The target was a regulator of ribonuclease activity B domain-containing protein from Betaproteobacteria.

Target sequence: MHRSGDDLTVKRDMDFAFLFPEEGRARAFERKAAAMGYEVDVSWFKEKRAWDVQCTIELVPTHVNVTRIEGELSAVAATEGGRPDGWGCVAQ

Starting nanobody binder, numbered sequentially along the chain: QVQLQESGGGLVQAGGSLRLSCAASGRTFSNFVMGWFRQAPGKEREFVTAIRWDTGRANYADSVKGRFTISRDNAKNTAYLQMNSLKPEDTAVYYCAGVNLDGYDPEDLYSYWGQGTQVTVSS

In silico complex, binder last:
Amino acid sequence: MHRSGDDLTVKRDMDFAFLFPEEGRARAFERKAAAMGYEVDVSWFKEKRAWDVQCTIELVPTHVNVTRIEGELSAVAATEGGRPDGWGCVAQ
Amino acid sequence: QVQLQESGGGLVQAGGSLRLSCAASGRTFSNFVMGWFRQAPGKEREFVTAIRWDTGRANYADSVKGRFTISRDNAKNTAYLQMNSLKPEDTAVYYCAGVNLDGYDPEDLYSYWGQGTQVTVSS
């Protein structure tokens, strides 16, 4: 959580982004992440020329929680050739 | 190891309801995901829904959103799938599945599978 004034002790929707070189790989990751209980959105990221997969989950955004979730998703993304592209809080 | 056993399948008319249960036995984990997959004849197994054990947060395939609800009972180590407004296309073998997020294989996410329970929706 990067915005000033946000209460990091409150649950909020957090998104975790991953980039893939091919749509098929992005869709494979989408299926795995959805099966882990994440809400998932896949789109073409024109500026980076890559397939962007946004994984959303509600959590208290402490450094421990964010690190755990990013680690979980990154391990799965790597099996499909994806790389992390950051994370943030979805405005409520 | 965790063993998963589904129950509650059967034959139902279109528009009807069924409730599936998946009881987990053996070793239990706090950082666990339980889910349901289904496979119709001649089709690939597809994701239906999953629930995270620690938070109770659930996710649903688009084809079942608004009709199916997953829930959990931590005391019984059991997940439930309430299926409403059933359609003939929901006909499939439904498999309960699980994964311990503290020691899973990222290549093959779900490690624990039930035997399956048949759901048949007649028109």
């Amino acid at each position: 959580m990067h915005r000033s004034g946000d209460d990091l002790t409150v649950k909020r929707d957090m998104d975790f982004a991953f980039l893939f070189p091919e749509e098929g790989r992005a869709r494979a990751f989408e299926r795995k992440a959805a099966a882990m209980g994440y809400e998932v959105d896949v789109s073409w990221f024109k500026e980076k020329r890559a397939w962007d997969v946004q994984c959303t989950i509600e959590l208290v955004p402490t450094h421990v929680n964010v690190t755990r979730i990013e680690g979980e998703l990154s391990a799965v993304a790597a099996t499909e050739g994806g790389r992390p592209d950051g994370w943030g809080c979805v405005a409520q | 190891q965790v063993q998963l056993q589904e129950s509650g399948g059967g034959l139902v008319q279109a528009g009807g309801s069924l409730r599936l249960s998946c009881a987990a036995s053996g070793r239990t984990f706090s950082n666990f995901v339980m889910g349901w997959f289904r496979q119709a004849p001649g089709k690939e197994r597809e994701f239906v829904t999953a629930i995270r054990w620690d938070t109770g947060r659930a996710n649903y395939a688009d084809s079942v959103k608004g009709r199916f609800t997953i829930s959990r009972d931590n005391a019984k180590n059991t997940a439930y799938l309430q299926m409403n407004s059933l359609k003939p296309e929901d006909t499939a073998v439904y498999y309960c599945a699980g994964v311990n997020l503290d020691g899973y294989d990222p290549e093959d996410l779900y490690s624990y599978w039930g035997q399956g329970t048949q759901v048949t929706v007649s028109s």

All structures and binding effects described here were predicted by computation, and none was measured in a laboratory.

The first candidate was N31E+D54F+P106M. The binder's Asn31 and Asp54 had brushed target Arg68, while its Pro106, in CDR3, had rested on target Ala75 and Val76 and made a backbone hydrogen bond to Lys32. Carrying these substitutions, the binder was predicted to attach less firmly, so the starting design remained the baseline. No reliable pose emerged. Flexible methionine may have been a poor replacement for the rigid proline ring, although the three changes could not be separated.

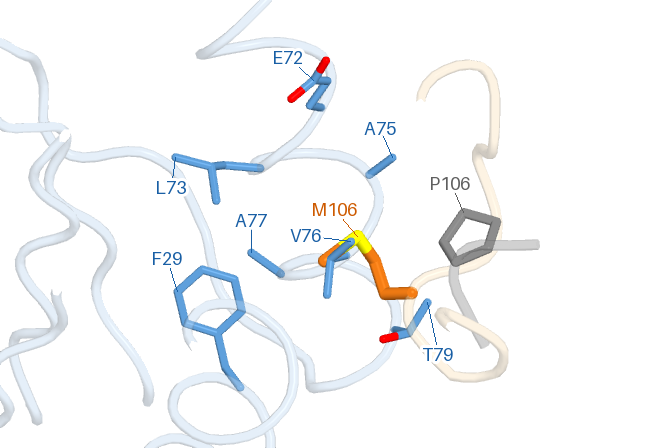
P106M overlaid on the baseline pose near target Ala75, Val76 and Thr79, with the old side chain gray, the new one orange and target residues blue. Each close-up shows one of several predicted models, with close polar atoms joined by dashes; the discussion ignores those that don't recur across predictions.

L101E+Y104S+L109F altered CDR3, where Leu101 had touched target Glu72, Tyr104 had met target Val76 and the Glu72 backbone, and Leu109 had covered target Ala35 and Met36. Under this variant, interaction was predicted to be disfavoured, and the baseline stood. The binder could not be placed with confidence. Plausibly, Glu101 repelled target Glu72, or the small serine gave up useful packing.

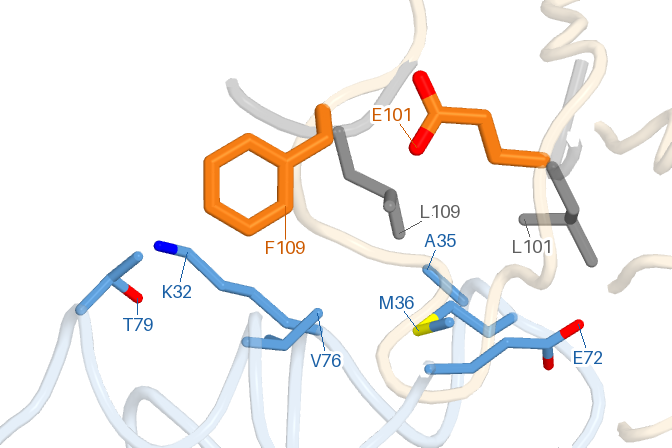
L109F and L101E overlaid on the baseline pose near target Ala35, Met36 and Glu72.

Next came R57S+A58T+Y104F. In CDR2, Arg57 had formed a salt bridge with target Glu58 and Ala58 had made no steady contact; in CDR3, Tyr104 had hydrogen-bonded to the target's Glu72 backbone. With these substitutions, predicted affinity rose, and the candidate became the baseline.

Binder Phe104 lay against target Met36, Glu72 and Val76, suggesting that this largely nonpolar patch suited a ring without a hydroxyl. Binder Ser57 met target Ile57 and bonded to the Glu58 backbone, while binder Thr58 grazed target Gly37. The binder's Arg52, Asp54 and Thr55 gained polar links to target Tyr38, Arg68 and Lys11, respectively, perhaps because serine let CDR2 settle closer.

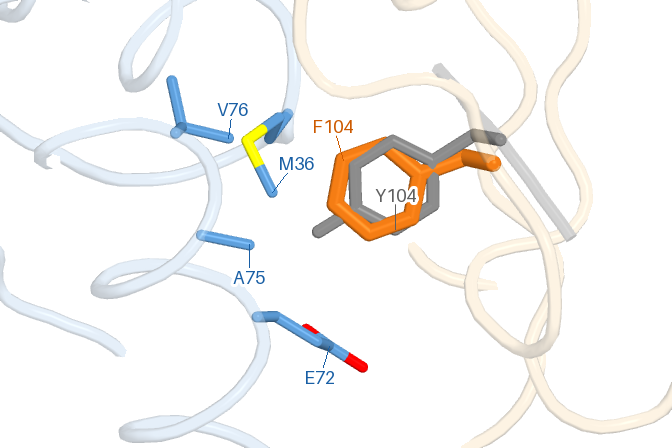
Y104F beside target Met36, Glu72, Ala75 and Val76.

In N100R+E107D+S111A, all within CDR3, only Glu107 had held a steady contact, with target Thr79. Carrying this set, the binder was expected to attach far less firmly, and it was discarded. No dependable pose was found, and the single former contact did not explain so large a loss.

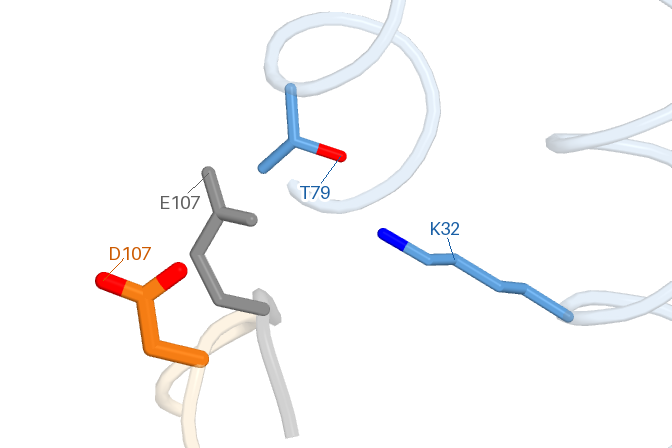
E107D beside target Lys32 and Thr79.

F29D+F32L+D108N replaced two CDR1 phenylalanines and a CDR3 aspartate, none in steady contact with the target. Under this variant, the computed interaction was disfavoured, leaving the baseline unchanged. The pose was uncertain, and the contacts offered no explanation.

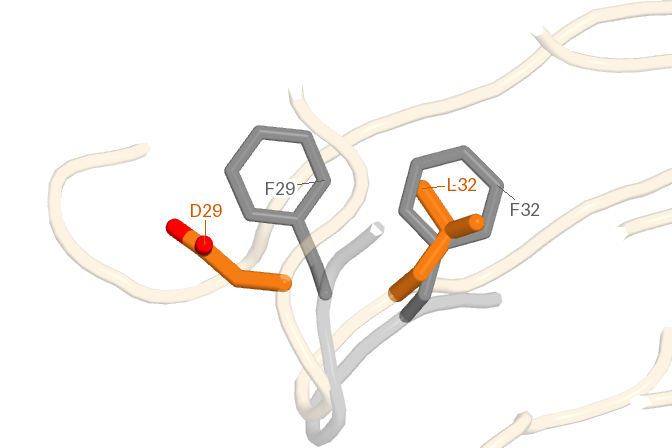
F29D and F32L, with no target residue close enough to be drawn.

F29D+N100R+G103D likewise changed CDR1 and CDR3 residues that had lacked steady target contacts. With this combination, predicted affinity rose, and it became the baseline. The new side chains also stayed off the target. Elsewhere, binder Glu107 gained a backbone hydrogen bond to target Lys32, while target Glu72 lost a hydrogen bond from binder Asn31 and lay near the like-charged binder Asp54. The benefit may have come indirectly through loop shape. Both F29D and N100R had appeared in rejected candidates, showing how little a combined result said about one substitution.

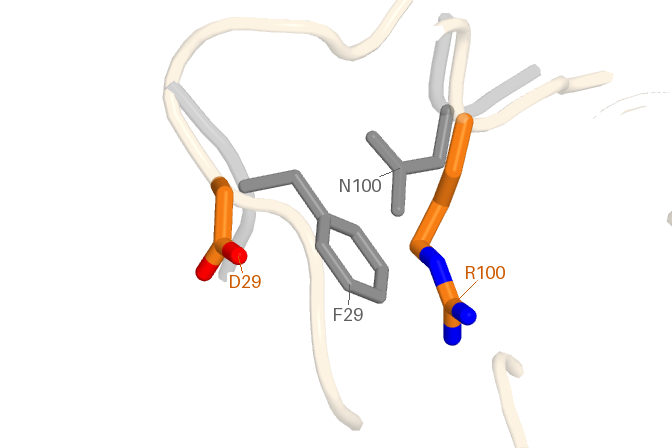
F29D and N100R, with no target residue near enough to appear.

The next candidate was N31L+F32L+E107D+D108N. Binder Asn31 had grazed target Arg68, and binder Glu107 had touched target Thr79 and held Lys32 by a salt bridge and a backbone hydrogen bond. The other two had no steady contacts. Carrying all four substitutions, the binder was predicted to attach far more firmly, and this became the baseline.

Binder Leu32 now brushed target Met36, Arg68 and Glu72, and binder Asp107 kept only the backbone bond; Leu31 and Asn108 stayed clear of the target. The binder's Val99 gained packing against target Met36, while its Asn59 and Pro106 lost hydrogen bonds to target Tyr38 and Lys32, respectively. Closer nonpolar packing around Met36 may have outweighed the polar losses, but no single substitution could be credited.

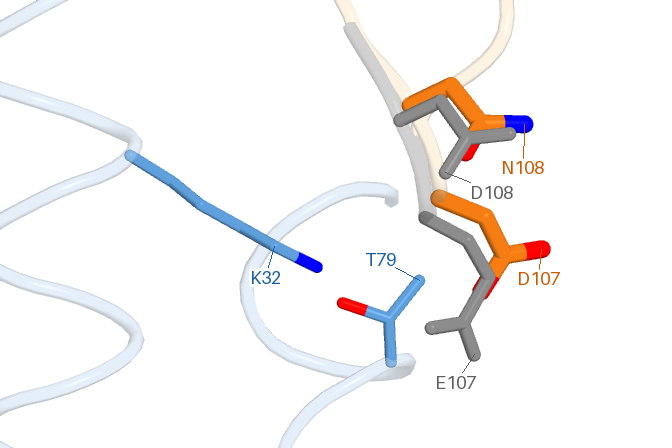
E107D and D108N near target Lys32 and Thr79.

V33L+P106N+Y110W changed three binder residues facing target helices: Val33 had touched Met36, Pro106 had covered Ala75, Val76 and Thr79, and Tyr110 had rested on Ala35 and bonded to its backbone. Under this variant, interaction was predicted to be strongly disfavoured, and the baseline was kept. No trustworthy pose resulted. The larger leucine and tryptophan may have crowded the interface, and polar asparagine may have suited the proline's site poorly.

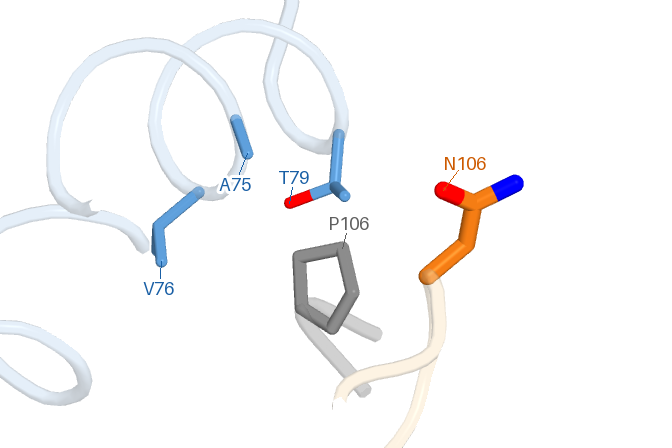
P106N overlaid on the baseline pose near target Ala75, Val76 and Thr79.

In T55A+S57R+P106F+Y110A, binder Thr55 and Ser57 had both touched target Ile57, while binder Pro106 and Tyr110 had rested on the helices. With these substitutions, predicted affinity fell sharply, and the candidate was dropped. Its placement was unresolved. Alanine could not reproduce tyrosine's ring or hydroxyl, and phenylalanine was possibly too bulky to replace proline.

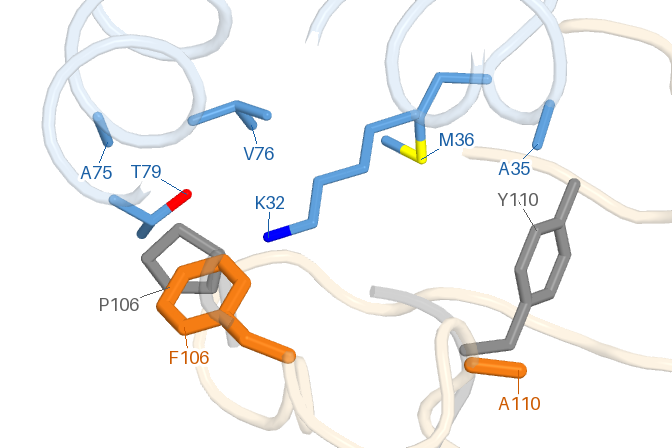
P106F and Y110A overlaid on the baseline pose near target Ala35, Ala75, Val76 and Thr79.

R52N+S57L+Y110F altered the binder's contacts with target Ile57 and Ala35 and replaced Arg52 of CDR2. That arginine had hydrogen-bonded to target Tyr38 and the Met36 backbone and formed a salt bridge with Glu72. Carrying this set, the binder was expected to attach far less firmly, so the baseline stayed. There was no reliable pose, but short, neutral asparagine seemed unlikely to sustain the arginine's network.

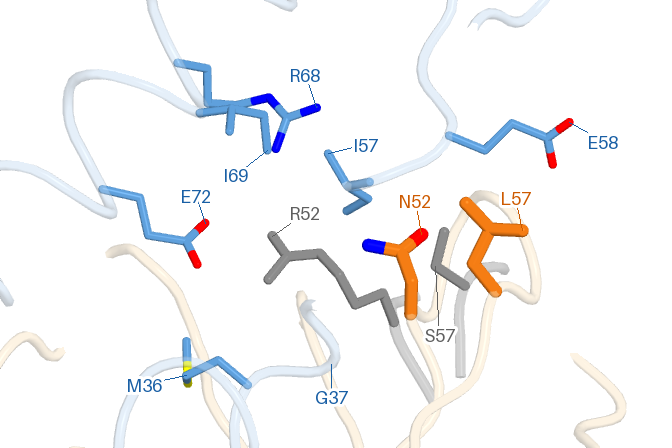
R52N and S57L overlaid on the baseline pose near target Met36, Ile57 and Glu72.

L32R+V33T+D54L+T55A spanned CDR1 and CDR2. The binder's Leu32 and Val33 had lain by target Met36, its Asp54 had paired with target Arg68, and its Thr55 had met target Lys11 and Ile57. Under this variant, the modelled interaction was strongly disfavoured, and nothing was retained. The pose was uncertain. Removing an acid and adding a base near target Arg68 may have turned attraction into repulsion.

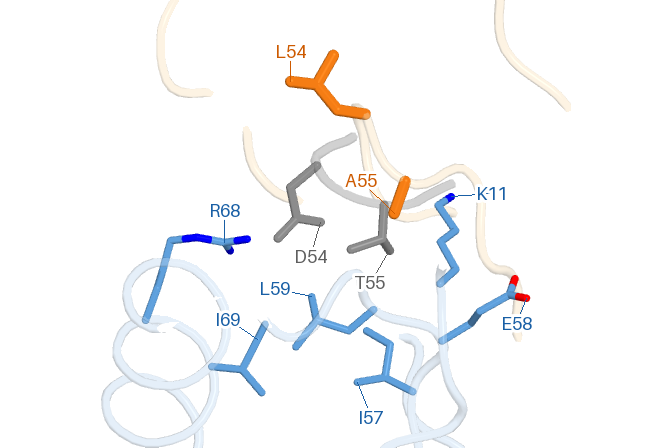
T55A and D54L overlaid on the baseline pose near target Lys11, Ile57 and Arg68.

D54T+S57N+Y110H replaced the binder's partners for target Arg68, Ile57 and Ala35, respectively. With these substitutions, computed affinity fell steeply, and the baseline held. No convincing complex was obtained. Threonine could not form the aspartate's salt bridge, and histidine may have been too short to bond as tyrosine had.

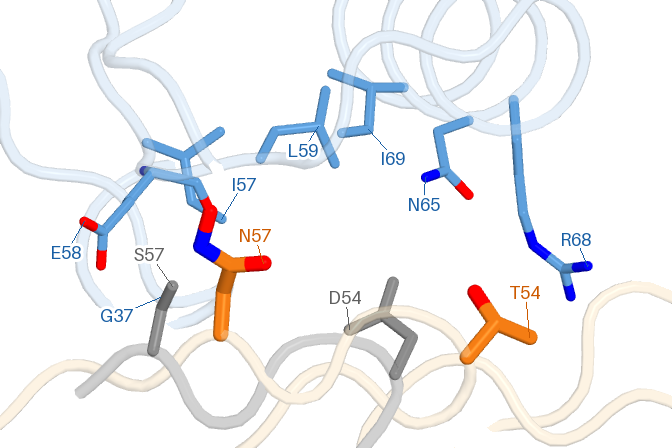
S57N and D54T near target Ile57, Glu58 and Arg68.

In N59Q+L101D+D107Y, binder Asn59 had touched target Gly37 and bonded to the Ala34 backbone, and binder Asp107 had bonded through its backbone to target Lys32. Binder Leu101 no longer had a steady contact. Carrying these changes, the binder was predicted to attach far less firmly, and they were set aside. Without a dependable pose, possible causes included glutamine's extra length and an added negative charge near target Glu72.

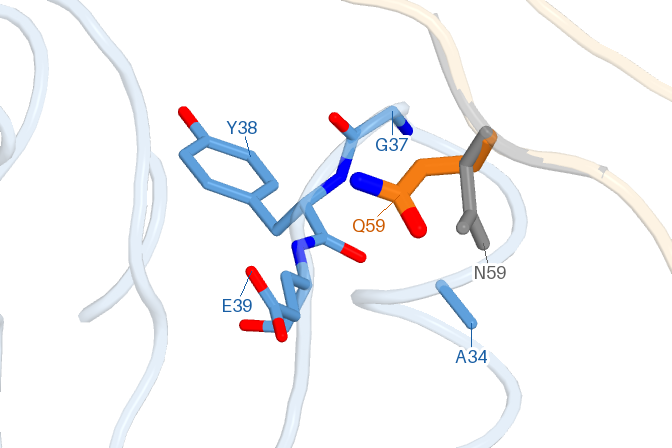
N59Q overlaid on the baseline pose near target Ala34, Gly37 and Tyr38.

L32F+T55V+S57R restored two starting residues and exchanged threonine for the similarly shaped valine. Binder Leu32 had skimmed target Met36, Arg68 and Glu72, and binder Thr55 and Ser57 had touched target Ile57. Under this variant, interaction was predicted to be disfavoured, and the baseline remained.

Binder Phe32 made only glancing contacts. Binder Val55 kept the backbone bond to target Lys11 and added packing against Leu59, while binder Arg57 bonded to the target's Gly37 backbone and formed a salt bridge with Glu39. However, target Met36 lost contact with binder Val33 and Phe104, gaining only Tyr110. The packing around this methionine may have been worth more than the new peripheral contacts.

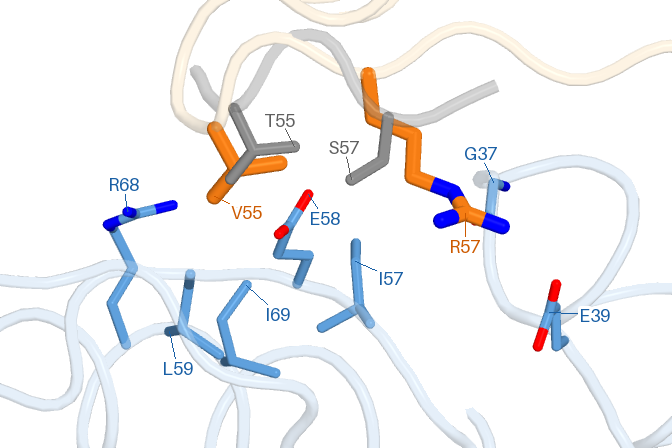
T55V and S57R near target Gly37, Glu39, Ile57 and Leu59.

R52K+L101F+F104N+P106T changed the binder's hydrogen-bonding Arg52, its noncontacting Leu101, and its Phe104 and Pro106, which had both covered target Val76. With this set, predicted affinity fell greatly, and the candidate was rejected. No pose could be trusted. Lysine preserved the charge but lacked arginine's branched array of hydrogen-bond donors, and the two polar replacements probably weakened nonpolar packing.

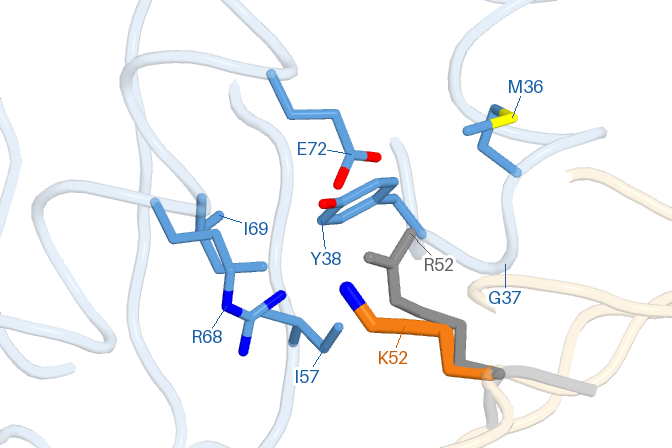
R52K overlaid on the baseline pose near target Met36, Tyr38 and Glu72.

In R52Y+T58E+P106T, binder Arg52 had linked target Met36, Tyr38 and Glu72, binder Thr58 had grazed target Gly37, and binder Pro106 had rested by target Val76. Carrying these substitutions, the binder was expected to attach much less firmly, so none was adopted. The geometry was unresolved, though losing both the salt bridge to Glu72 and the proline's rigidity was a plausible cause.

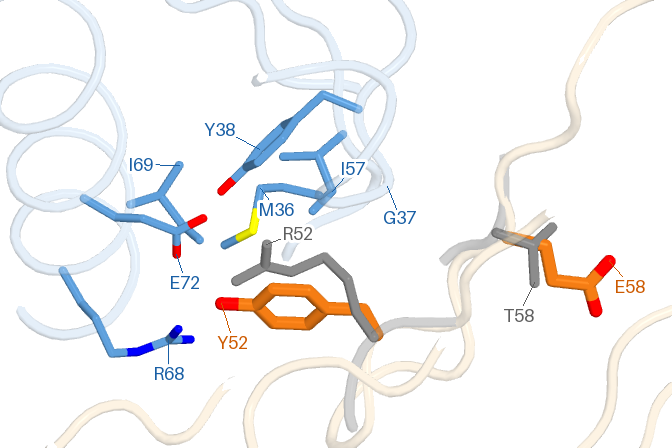
R52Y and T58E overlaid on the baseline pose near target Gly37, Tyr38 and Glu72.

A50F+T55P+L109V followed. The binder's Ala50 had lightly touched target Ala35 and Gly37, its Thr55 had made a backbone bond to target Lys11, and its Leu109 had met target Lys32, Met36 and Val76. Under this variant, the computed interaction was heavily disfavoured, and the baseline stood. No clear pose emerged. Phenylalanine may have lacked room, proline may have distorted CDR2, or valine may have fallen short of the leucine's partners.

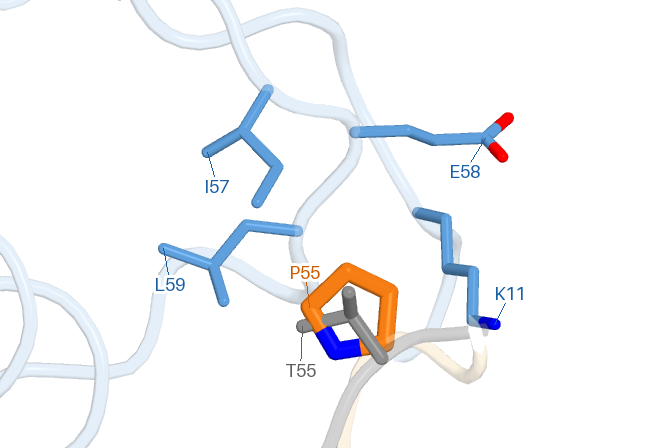
T55P near target Lys11, Ile57, Glu58 and Leu59.

In L32V+D54G+D107E, binder Leu32 had made glancing contacts around target Met36, binder Asp54 had paired with target Arg68, and binder Asp107 had bonded to target Lys32. With these substitutions, predicted affinity fell sharply, and they were discarded. The binder's Val32 and Gly54 made no steady contacts, its Glu107 only brushed target Lys32 and Thr79, and its Thr55 came away from target Ile57. Losing the salt bridge and backbone bond probably loosened both CDR2 and CDR3.

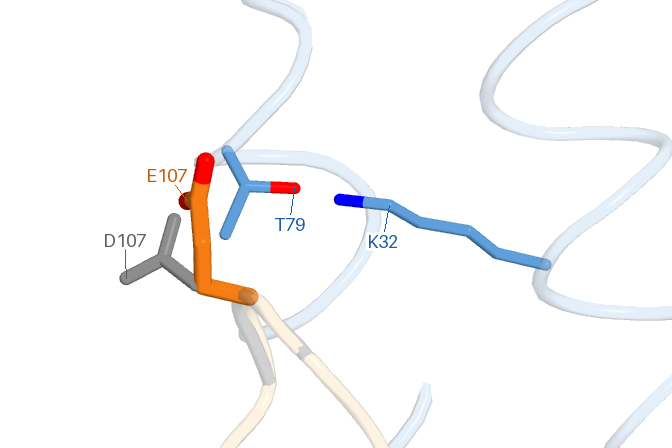
D107E beside target Lys32 and Thr79.

V33I+F104Y+Y110H changed binder Val33 and Phe104, which had both pressed against target Met36, and binder Tyr110, which had held target Ala35. Carrying this combination, the binder was predicted to attach far less firmly, and the baseline was retained. No reliable pose was available. An extra methyl or hydroxyl may have disturbed the packing around Met36, or histidine may have lost the bond to Ala35.

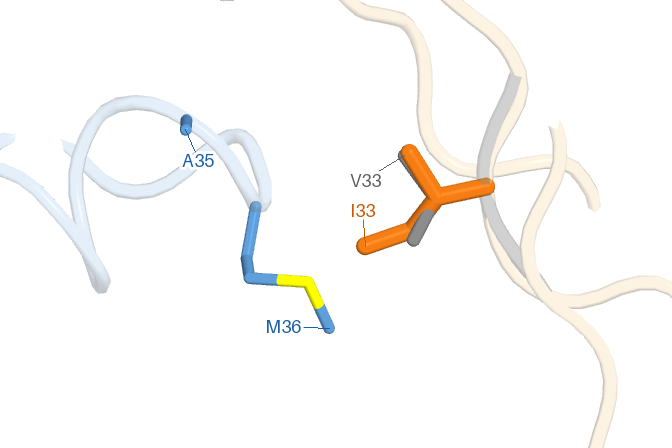
V33I overlaid on the baseline pose near target Ala35 and Met36.

The best design overall was therefore the seventh candidate, which carried F29D+N31L+F32L+R57S+A58T+N100R+G103D+Y104F+E107D+D108N relative to the start. Its predicted binding was far better than that of the starting nanobody, and its interface was modelled with confidence.

Final sequence: QVQLQESGGGLVQAGGSLRLSCAASGRTDSLLVMGWFRQAPGKEREFVTAIRWDTGSTNYADSVKGRFTISRDNAKNTAYLQMNSLKPEDTAVYYCAGVRLDDFDPDNLYSYWGQGTQVTVSS

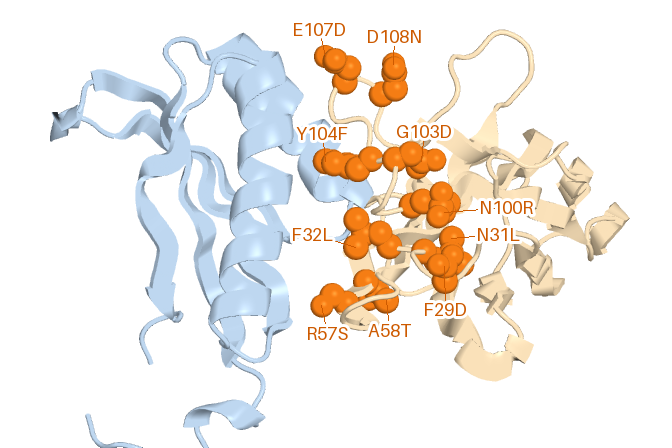
The whole final complex, with the target pale blue, the binder pale orange and side chains that differ from the start shown as orange spheres.

Taken together, the predictions favoured a close nonpolar fit over the target's helices. The binder's Val33, Val99, Phe104 and Leu109 surrounded target Met36, its compact Pro106 covered target Ala75, Val76 and Thr79, and its aromatic Phe47 and Tyr110 lay on target Ala35. Around this core they favoured precise polar contacts: an arginine at binder position 52 to reach target Tyr38, Glu72 and the Met36 backbone, an aspartate at 54 for target Arg68, and small side chains at 55 and 57 beside target Ile57. Hydrogen bonds involving backbone atoms joined binder Thr55, Asn59, Asp107 and Tyr110 to target Lys11, Ala34, Lys32 and Ala35, respectively.

The predictions disfavoured every candidate that replaced binder Val33, Arg52, Asp54, Thr55, Pro106, Leu109 or Tyr110, even conservatively, as well as one that gained a peripheral salt bridge while losing packing around target Met36. Because substitutions always came in groups, these preferences were inferences from combinations, and several substitutions that appeared in rejected candidates also belonged to the best design.